A glutamine stood at the centre of this site on matrix metalloproteinase-19 from Schizaphis graminum, hydrogen bonded to the starting nanobody's CDR2 and touched by a phenylalanine from CDR3. Nothing here was measured: the structures were predicted, and every binding outcome was inferred from them.

The target sequence, possibly a single domain: MDYGFPHFVNKVDAVMIHGIPQITYLFSGEYFWVYDDQHKLLLQRHRSIKEHFKGVKTPIDDVLTWKSGDTYFFTGNQYWKFNHKHNTTENGYPKNAAEFLLGCNP

The starting nanobody: QVQLQESGGGLVQAGGSLRLSCAASGTTDGINYVGWYRQAPGKERELVAGINDDGEITYADSVKSRFTISRDNAKNTVYLQMNSLKPEDTAVYYCAAFNLFGPPLDYWGQGTQVTVSS

Computed backbone of the complex, before any changes:
């Protein structure tokens, strides 16, 4: 099942699980889709990452959701902390991804 | 802050119909998806039908063609018309509202019982 991807989409770049119940965000290229993953049901057809996740650089390499609720996007050797309240990356980013691994921001 | 109130549940014979209502009160700022979920005893809660701000509608395969979701924005109310009801549709039905694009918001009603007798 292709989850309603356009025919030219051939991989999922990253996955973010957010909210209750588990709402899954699939990122590919410049777009994202929103699913109910338990039942593989599409809640929202593709939307522009640039428009809805402002400041995030695409294509996304990974997304990390911390137990504090904080979300981090990784692209190349950089990462951004995402502010869900304002739907944009936080000031002071990007940072080098190695800083994250060294425990600079748990 | 939004509060969700379900109504329209009850006991109905197989083959019958019910219409559930989910009325929202308070502010709906940031809400861009409303869904009906159901939970039968001993089973996980599952999405039945939902509608987003773009008007895109989702149905679970088990209810497709029998159930219809609709929305009255003037009344801040979402409806679930349930036709051709079967005993396996017996469950508590919950209305849920989400923000899919911004600050995480999820609101749930208290649920309404639907019981379909054979």

Numbering runs sequentially along each chain, without an antibody scheme, which makes that glutamine the target's Gln44. All mutations were in the binder.

The first design changed threonine 58 to arginine in CDR2 and leucine 100 to valine in CDR3, and ranked worse than the start. Thr58 had touched target Leu41 and hydrogen bonded to the Leu42 backbone, while Leu100 had met target Val34 and Tyr25. No reliable pose emerged, and the two effects could not be separated.

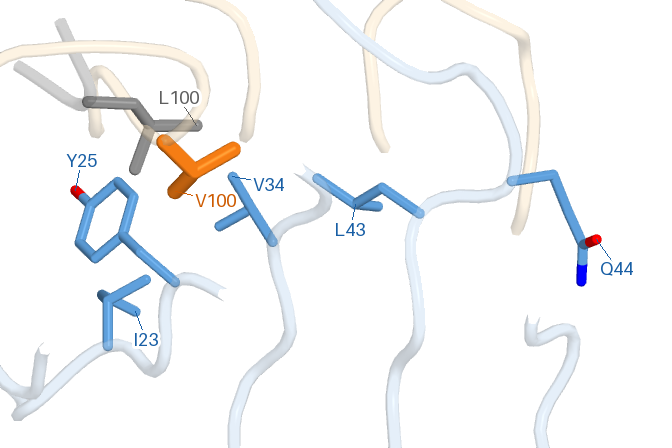
Leucine 100 to valine near target Tyr25 and Val34, with the old side chain gray, the new one orange and target residues blue. The close-ups each come from a single predicted structure, whose polar contacts are dashed; a bond that most other predictions lack is treated as absent in the text.

Asparagine 52 to tyrosine in CDR2, with phenylalanine 98 to tyrosine and phenylalanine 101 to leucine in CDR3, also ranked worse. Asn52 had hydrogen bonded to target Gln44 and the Leu43 backbone, Phe98 had met target Pro21, and Phe101 had lain against target Phe32, Gln44 and His52. The replacements could not be placed with confidence.

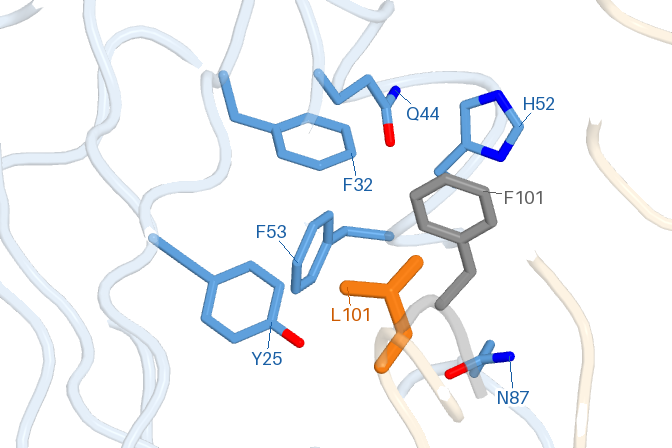
Phenylalanine 101 to leucine, with target Phe32, Gln44 and His52.

Changing aspartate 106 to glutamate in CDR3 ranked better and gave a new running best. Both acids touched target Ile20, and the binder's Phe101 lost a backbone hydrogen bond to target Asn87, so the contacts did not explain the gain.

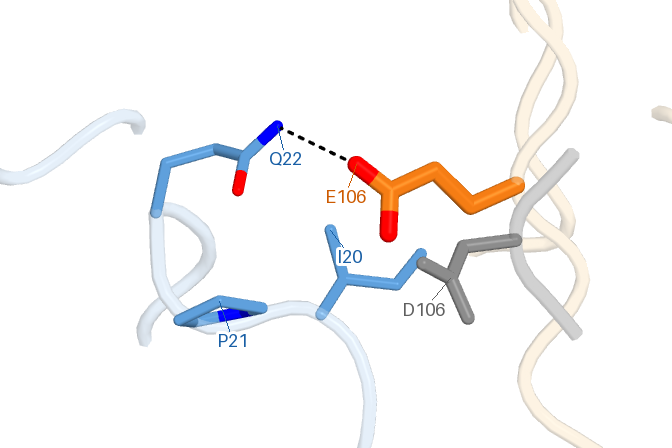
Aspartate 106 to glutamate beside target Ile20 and Pro21.

With leucine 100 to methionine and glycine 102 to arginine in CDR3, the design ranked far worse. Gly102 had only grazed target His84 and Asn87. A long, charged side chain may have disturbed the loop there, but the pose was uncertain and methionine could have contributed.

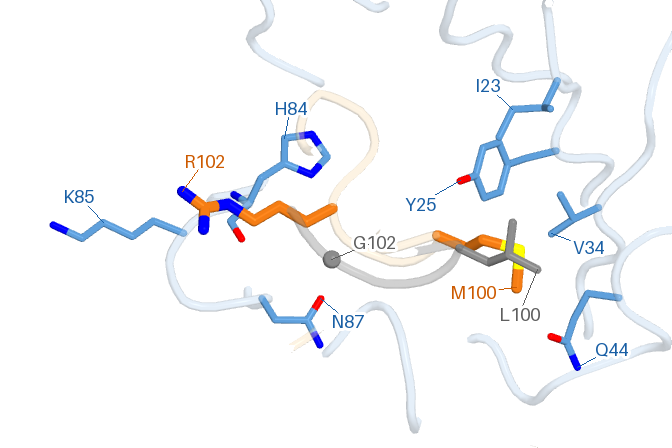
Leucine 100 to methionine and glycine 102 to arginine, near target Tyr25, His84 and Asn87.

Proline 103 to leucine and proline 104 to leucine, further along CDR3, together ranked worse. Pro103 had rested on target Lys85, and Pro104 on target His18 and Gly19. Replacing prolines generally frees a backbone, but there was no dependable model of where this loop went.

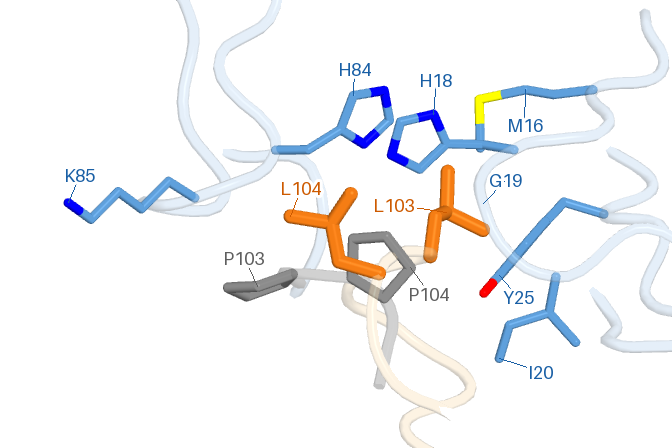
Prolines 103 and 104 to leucine, overlaid on the earlier pose near target His18 and Lys85.

A design combining glycine 102 to arginine with proline 103 to leucine and proline 104 to leucine likewise ranked worse. It replaced the whole glycine-proline-proline stretch facing target His18 and Lys85, and its new contacts could not be established.

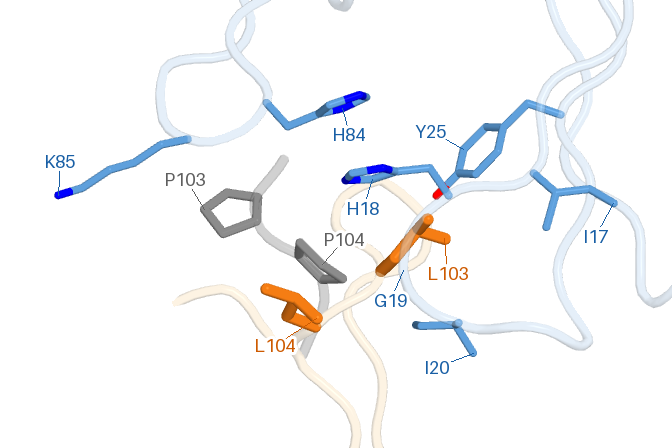
Prolines 103 and 104 to leucine, laid onto the earlier pose by target His18, Gly19 and Lys85.

Tyrosine 59 to isoleucine in CDR2, paired with glutamate 106 to phenylalanine, ranked worse. Tyr59 had just brushed target Leu41, and Glu106 had touched target Ile20. Although both neighbours were hydrophobic, the greasier replacements yielded no trustworthy pose, and Glu106 stayed.

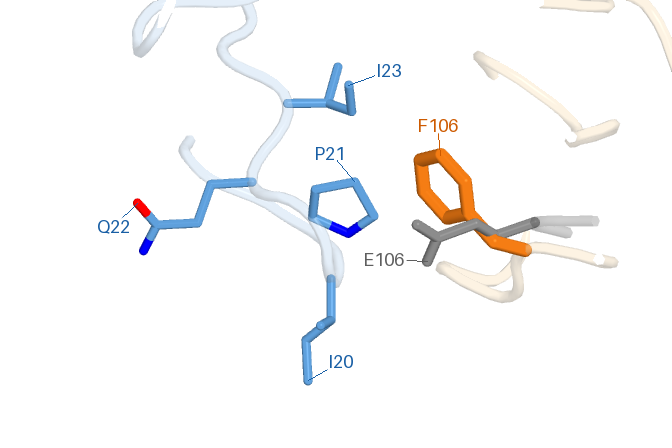
Glutamate 106 to phenylalanine, with target Ile20, Pro21 and Ile23.

The next design joined phenylalanine 98 to lysine with proline 103 to leucine and proline 104 to leucine. It ranked better, and all three mutations were carried forward. Phe98 had by then lain against target Ile20, whereas Lys98 met Ile23. Leu103 touched target Asn87, Leu104 reached target His18, Tyr25 and His84, and the binder's Gly102 gained a backbone-to-backbone hydrogen bond with target His52. The same leucines had ranked worse alone, so lysine made the difference in this setting, perhaps by letting the loop settle differently.

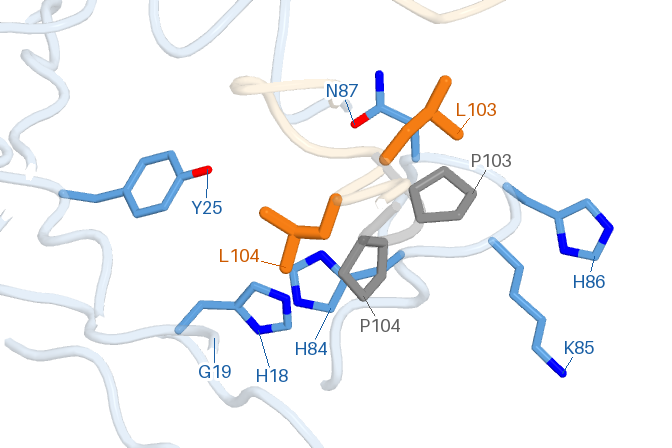
Prolines 103 and 104 to leucine among target His18, Tyr25, His84 and Asn87.

Glutamate 56 to aspartate in CDR2, lysine 98 to methionine and leucine 103 to phenylalanine ranked worse as a set. Asp56 kept glutamate's contacts with target Arg45, including the salt bridge. Met98 shifted from target Ile23 to Pro21, and Phe103 from target Asn87 to His84. Gly102 lost its bond to target His52 and Leu104 left target His18 and Tyr25, suggesting that the cost lay in CDR3.

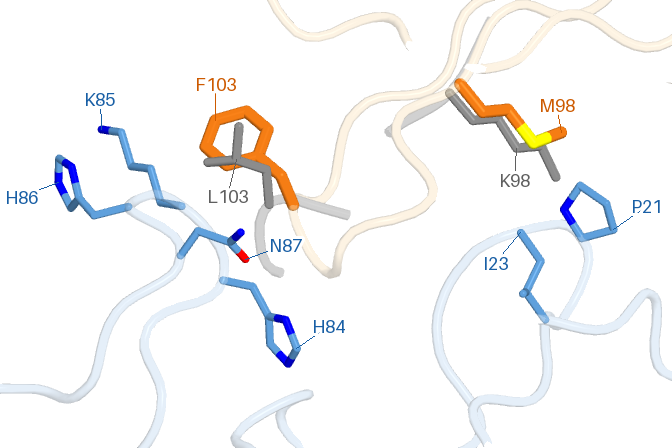
Leucine 103 to phenylalanine and lysine 98 to methionine, with target Pro21, Ile23 and His84.

On its own, aspartate 54 to glutamate in CDR2 ranked far worse. Asp54 had hydrogen bonded to target Gln44 and formed a salt bridge with Arg47. The charge was unchanged, so the extra methylene probably spoiled a close polar fit, though no reliable pose showed how.

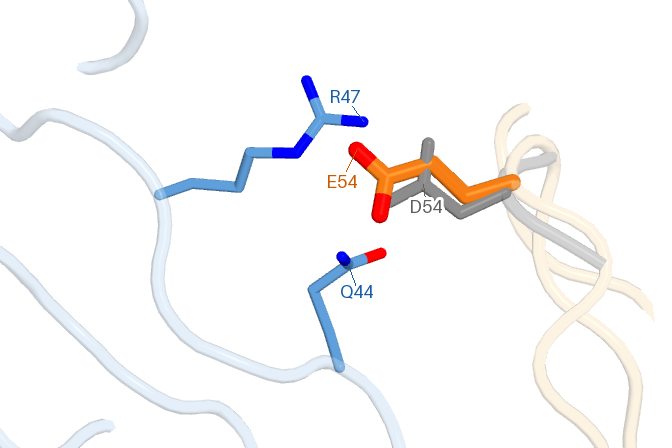
Aspartate 54 to glutamate, superimposed on the earlier pose beside target Gln44 and Arg47.

The ranking stayed about the same after phenylalanine 101 to serine and leucine 103 to tyrosine, and neither was kept. Of the old ring's target partners, Ser101 retained only His52, while Tyr103 spread across target Lys85, His86 and Asn87. The binder's Asp53 gained a salt bridge to target Arg47, but hydrogen bonds to target Leu43, Gln44 and Tyr25 disappeared. Gains and losses may have cancelled.

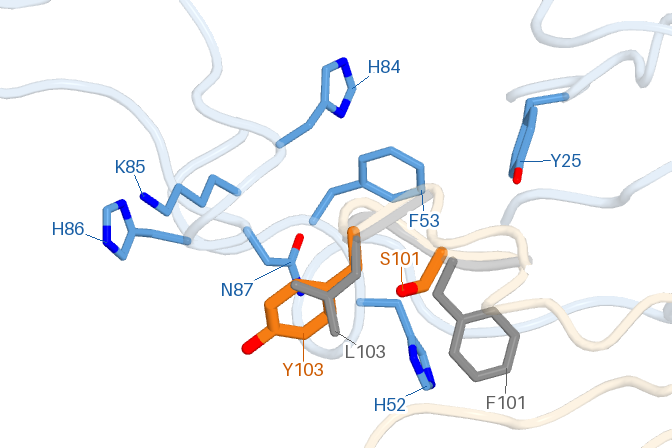
Phenylalanine 101 to serine and leucine 103 to tyrosine, near target His52, Lys85 and Asn87.

Glycine 102 to arginine, now made alone, ranked far worse. The glycine backbone had hydrogen bonded to target His52 and His84; arginine instead leaned on Asn87. Leu103 moved to target Met16, His18 and Tyr25, and Leu104 lost the latter two. Glycine allows backbone angles that other residues resist, and this arrangement of the loop seemed to need that freedom or its small size.

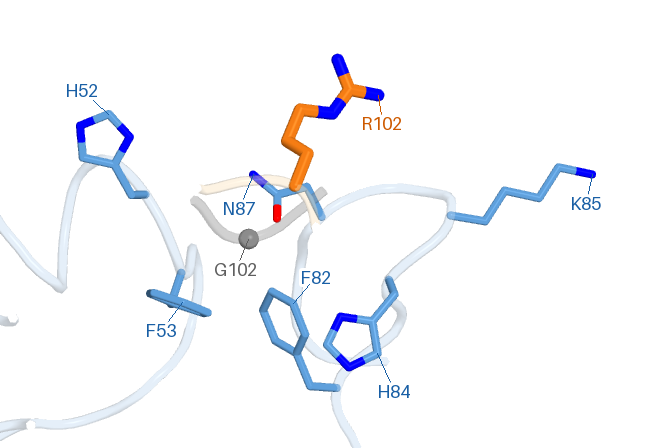
Glycine 102 to arginine, with target His52, His84 and Asn87.

Glutamate 56 to leucine with leucine 103 to phenylalanine ranked better and became the running best. Leu56 gave up the hydrogen bond and salt bridge to target Arg45 but lay along Leu42, Leu43, Gln44 and Arg45, while the binder's Asp54 picked up a salt bridge to that arginine. Phe103 covered target Lys85 and His86 as well as Asn87. Broader packing plausibly helped, although neither mutation was isolated.

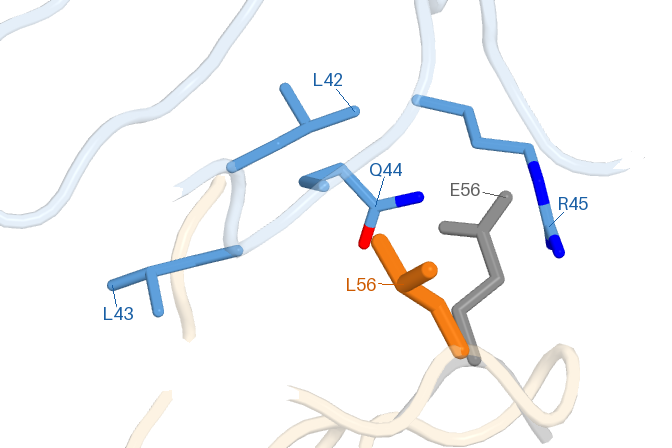
Glutamate 56 to leucine alongside target Leu42, Leu43, Gln44 and Arg45.

Phenylalanine 101 to tyrosine plus phenylalanine 103 to histidine ranked about level with the running best, which stood. Tyr101 kept the same target partners. His103 hydrogen bonded to the backbone of target His84 and Lys85 and still touched Asn87, apparently an even exchange of packing for polar contact.

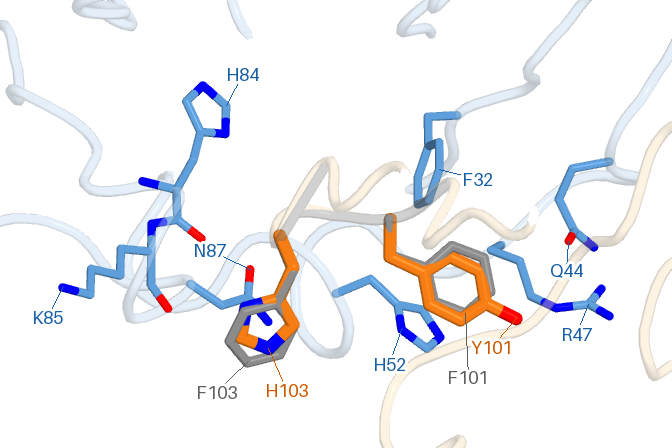
Phenylalanine 101 to tyrosine and phenylalanine 103 to histidine, with target Phe32, His52, His84 and Lys85.

A design carrying tyrosine 33 to asparagine in CDR1 and aspartate 54 to glycine ranked far worse. It removed both the ring that had rested on target Leu43 and the carboxylate that had engaged target Gln44, Arg45 and Arg47. Either loss could have mattered, and the complex could not be modelled confidently.

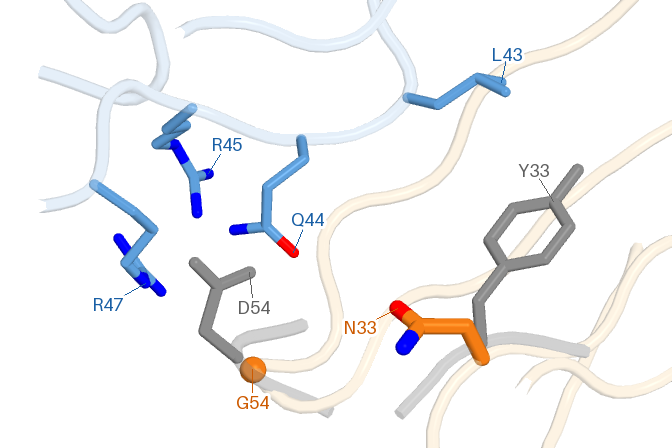
Aspartate 54 to glycine and tyrosine 33 to asparagine, overlaid on the earlier pose near target Leu43 and Arg47.

The single mutation of leucine 56 to valine ranked far worse too. Valine is shorter and branches next to the backbone, so it may have been unable to follow the target from Leu42 to Arg45 as leucine had. Its placement remained uncertain, but hydrophobicity alone was evidently not enough.

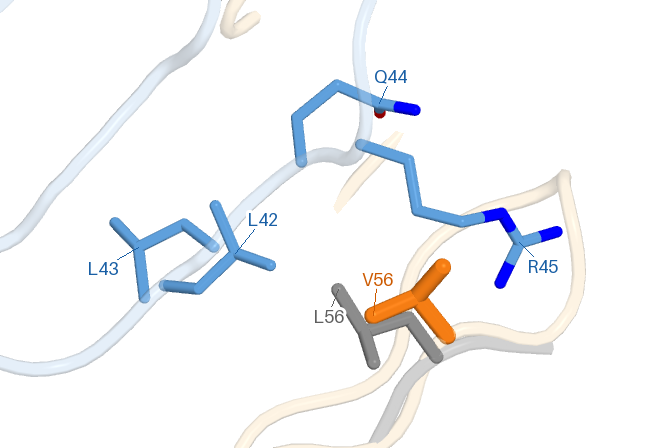
Leucine 56 to valine beside target Leu42 through Arg45.

Together, tyrosine 33 to phenylalanine, leucine 56 to isoleucine and leucine 104 to tyrosine ranked far worse. Phe33 still met target Leu43, but Ile56 lost target Leu42 and Leu43, and Asp54 lost its bridge to target Arg45. Tyr104 left target Met16, His18 and Tyr25 and only skimmed His84 and Lys85. Early branching at 56 and bulk at 104 were both plausible causes.

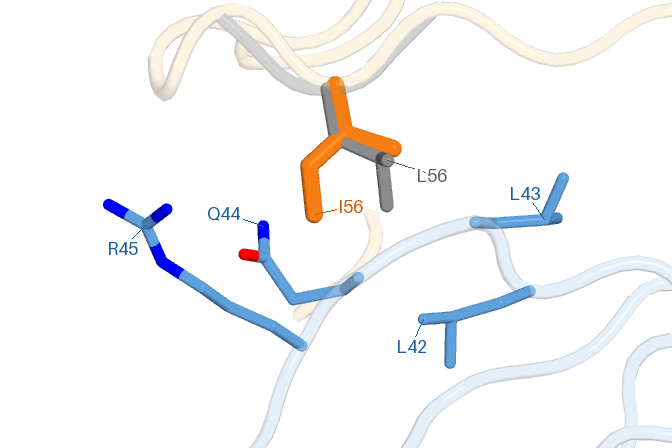
Leucine 56 to isoleucine, with target Leu42, Leu43, Gln44 and Arg45.

Mutating lysine 98 to leucine ranked far worse. Like methionine before it, leucine met target Pro21 instead of Ile23, and Gly102 again lost its bond to target His52. Phe103 traded target His86 for His84, and Leu104 lost target Met16. Lysine had shown no salt bridge, so its value may have lain in positioning the loop.

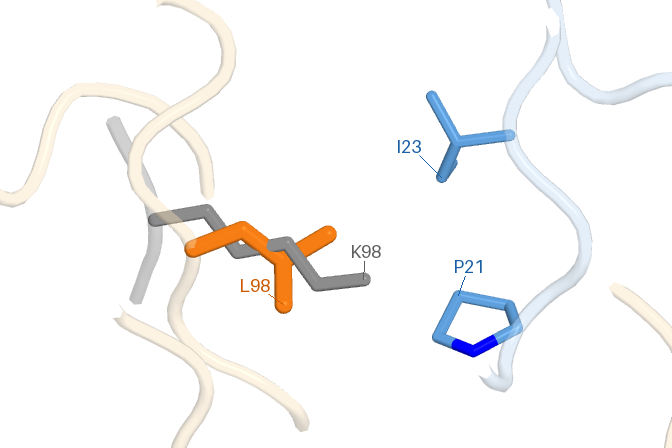
Lysine 98 to leucine near target Pro21 and Ile23.

The best design overall was: QVQLQESGGGLVQAGGSLRLSCAASGTTDGINYVGWYRQAPGKERELVAGINDDGLITYADSVKSRFTISRDNAKNTVYLQMNSLKPEDTAVYYCAAKNLFGFLLEYWGQGTQVTVSS

It carried glutamate 56 to leucine, phenylalanine 98 to lysine, proline 103 to phenylalanine, proline 104 to leucine and aspartate 106 to glutamate. It ranked far better than the start, with moderate confidence in its predicted interface.

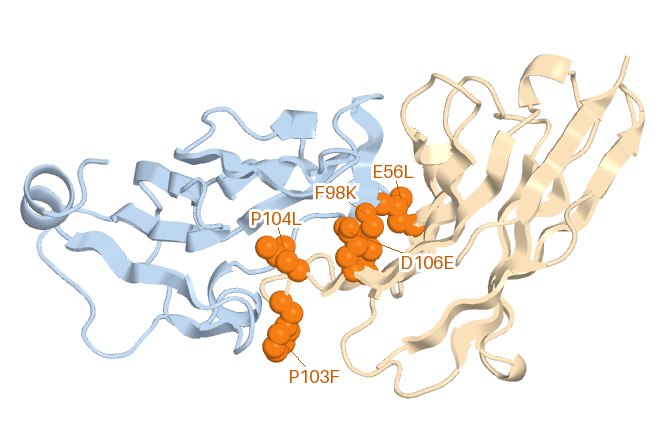
The final complex, with the target pale blue, the binder pale orange and side chains that differ from the start as orange spheres.

The predictions favored a binder whose CDR2 followed the target from Leu41 to Arg47. That meant a short acid at 54 for target Gln44 and the nearby arginines, and leucine at 56 along the strand. The binder's Tyr33, Asn52, Thr58 and Leu100 also met this stretch, though none was tested alone.

In CDR3 they favored lysine at 98, glycine at 102 against target His52, leucine at 104 beside target His18 and Tyr25, and, for unclear reasons, glutamate over aspartate at 106. Aromatic rings suited binder positions 101 and 103, though paired polar substitutions there were tolerated. The clearest things to avoid were glutamate at 54, valine at 56, leucine at 98 and arginine at 102, each of which ranked far worse on its own.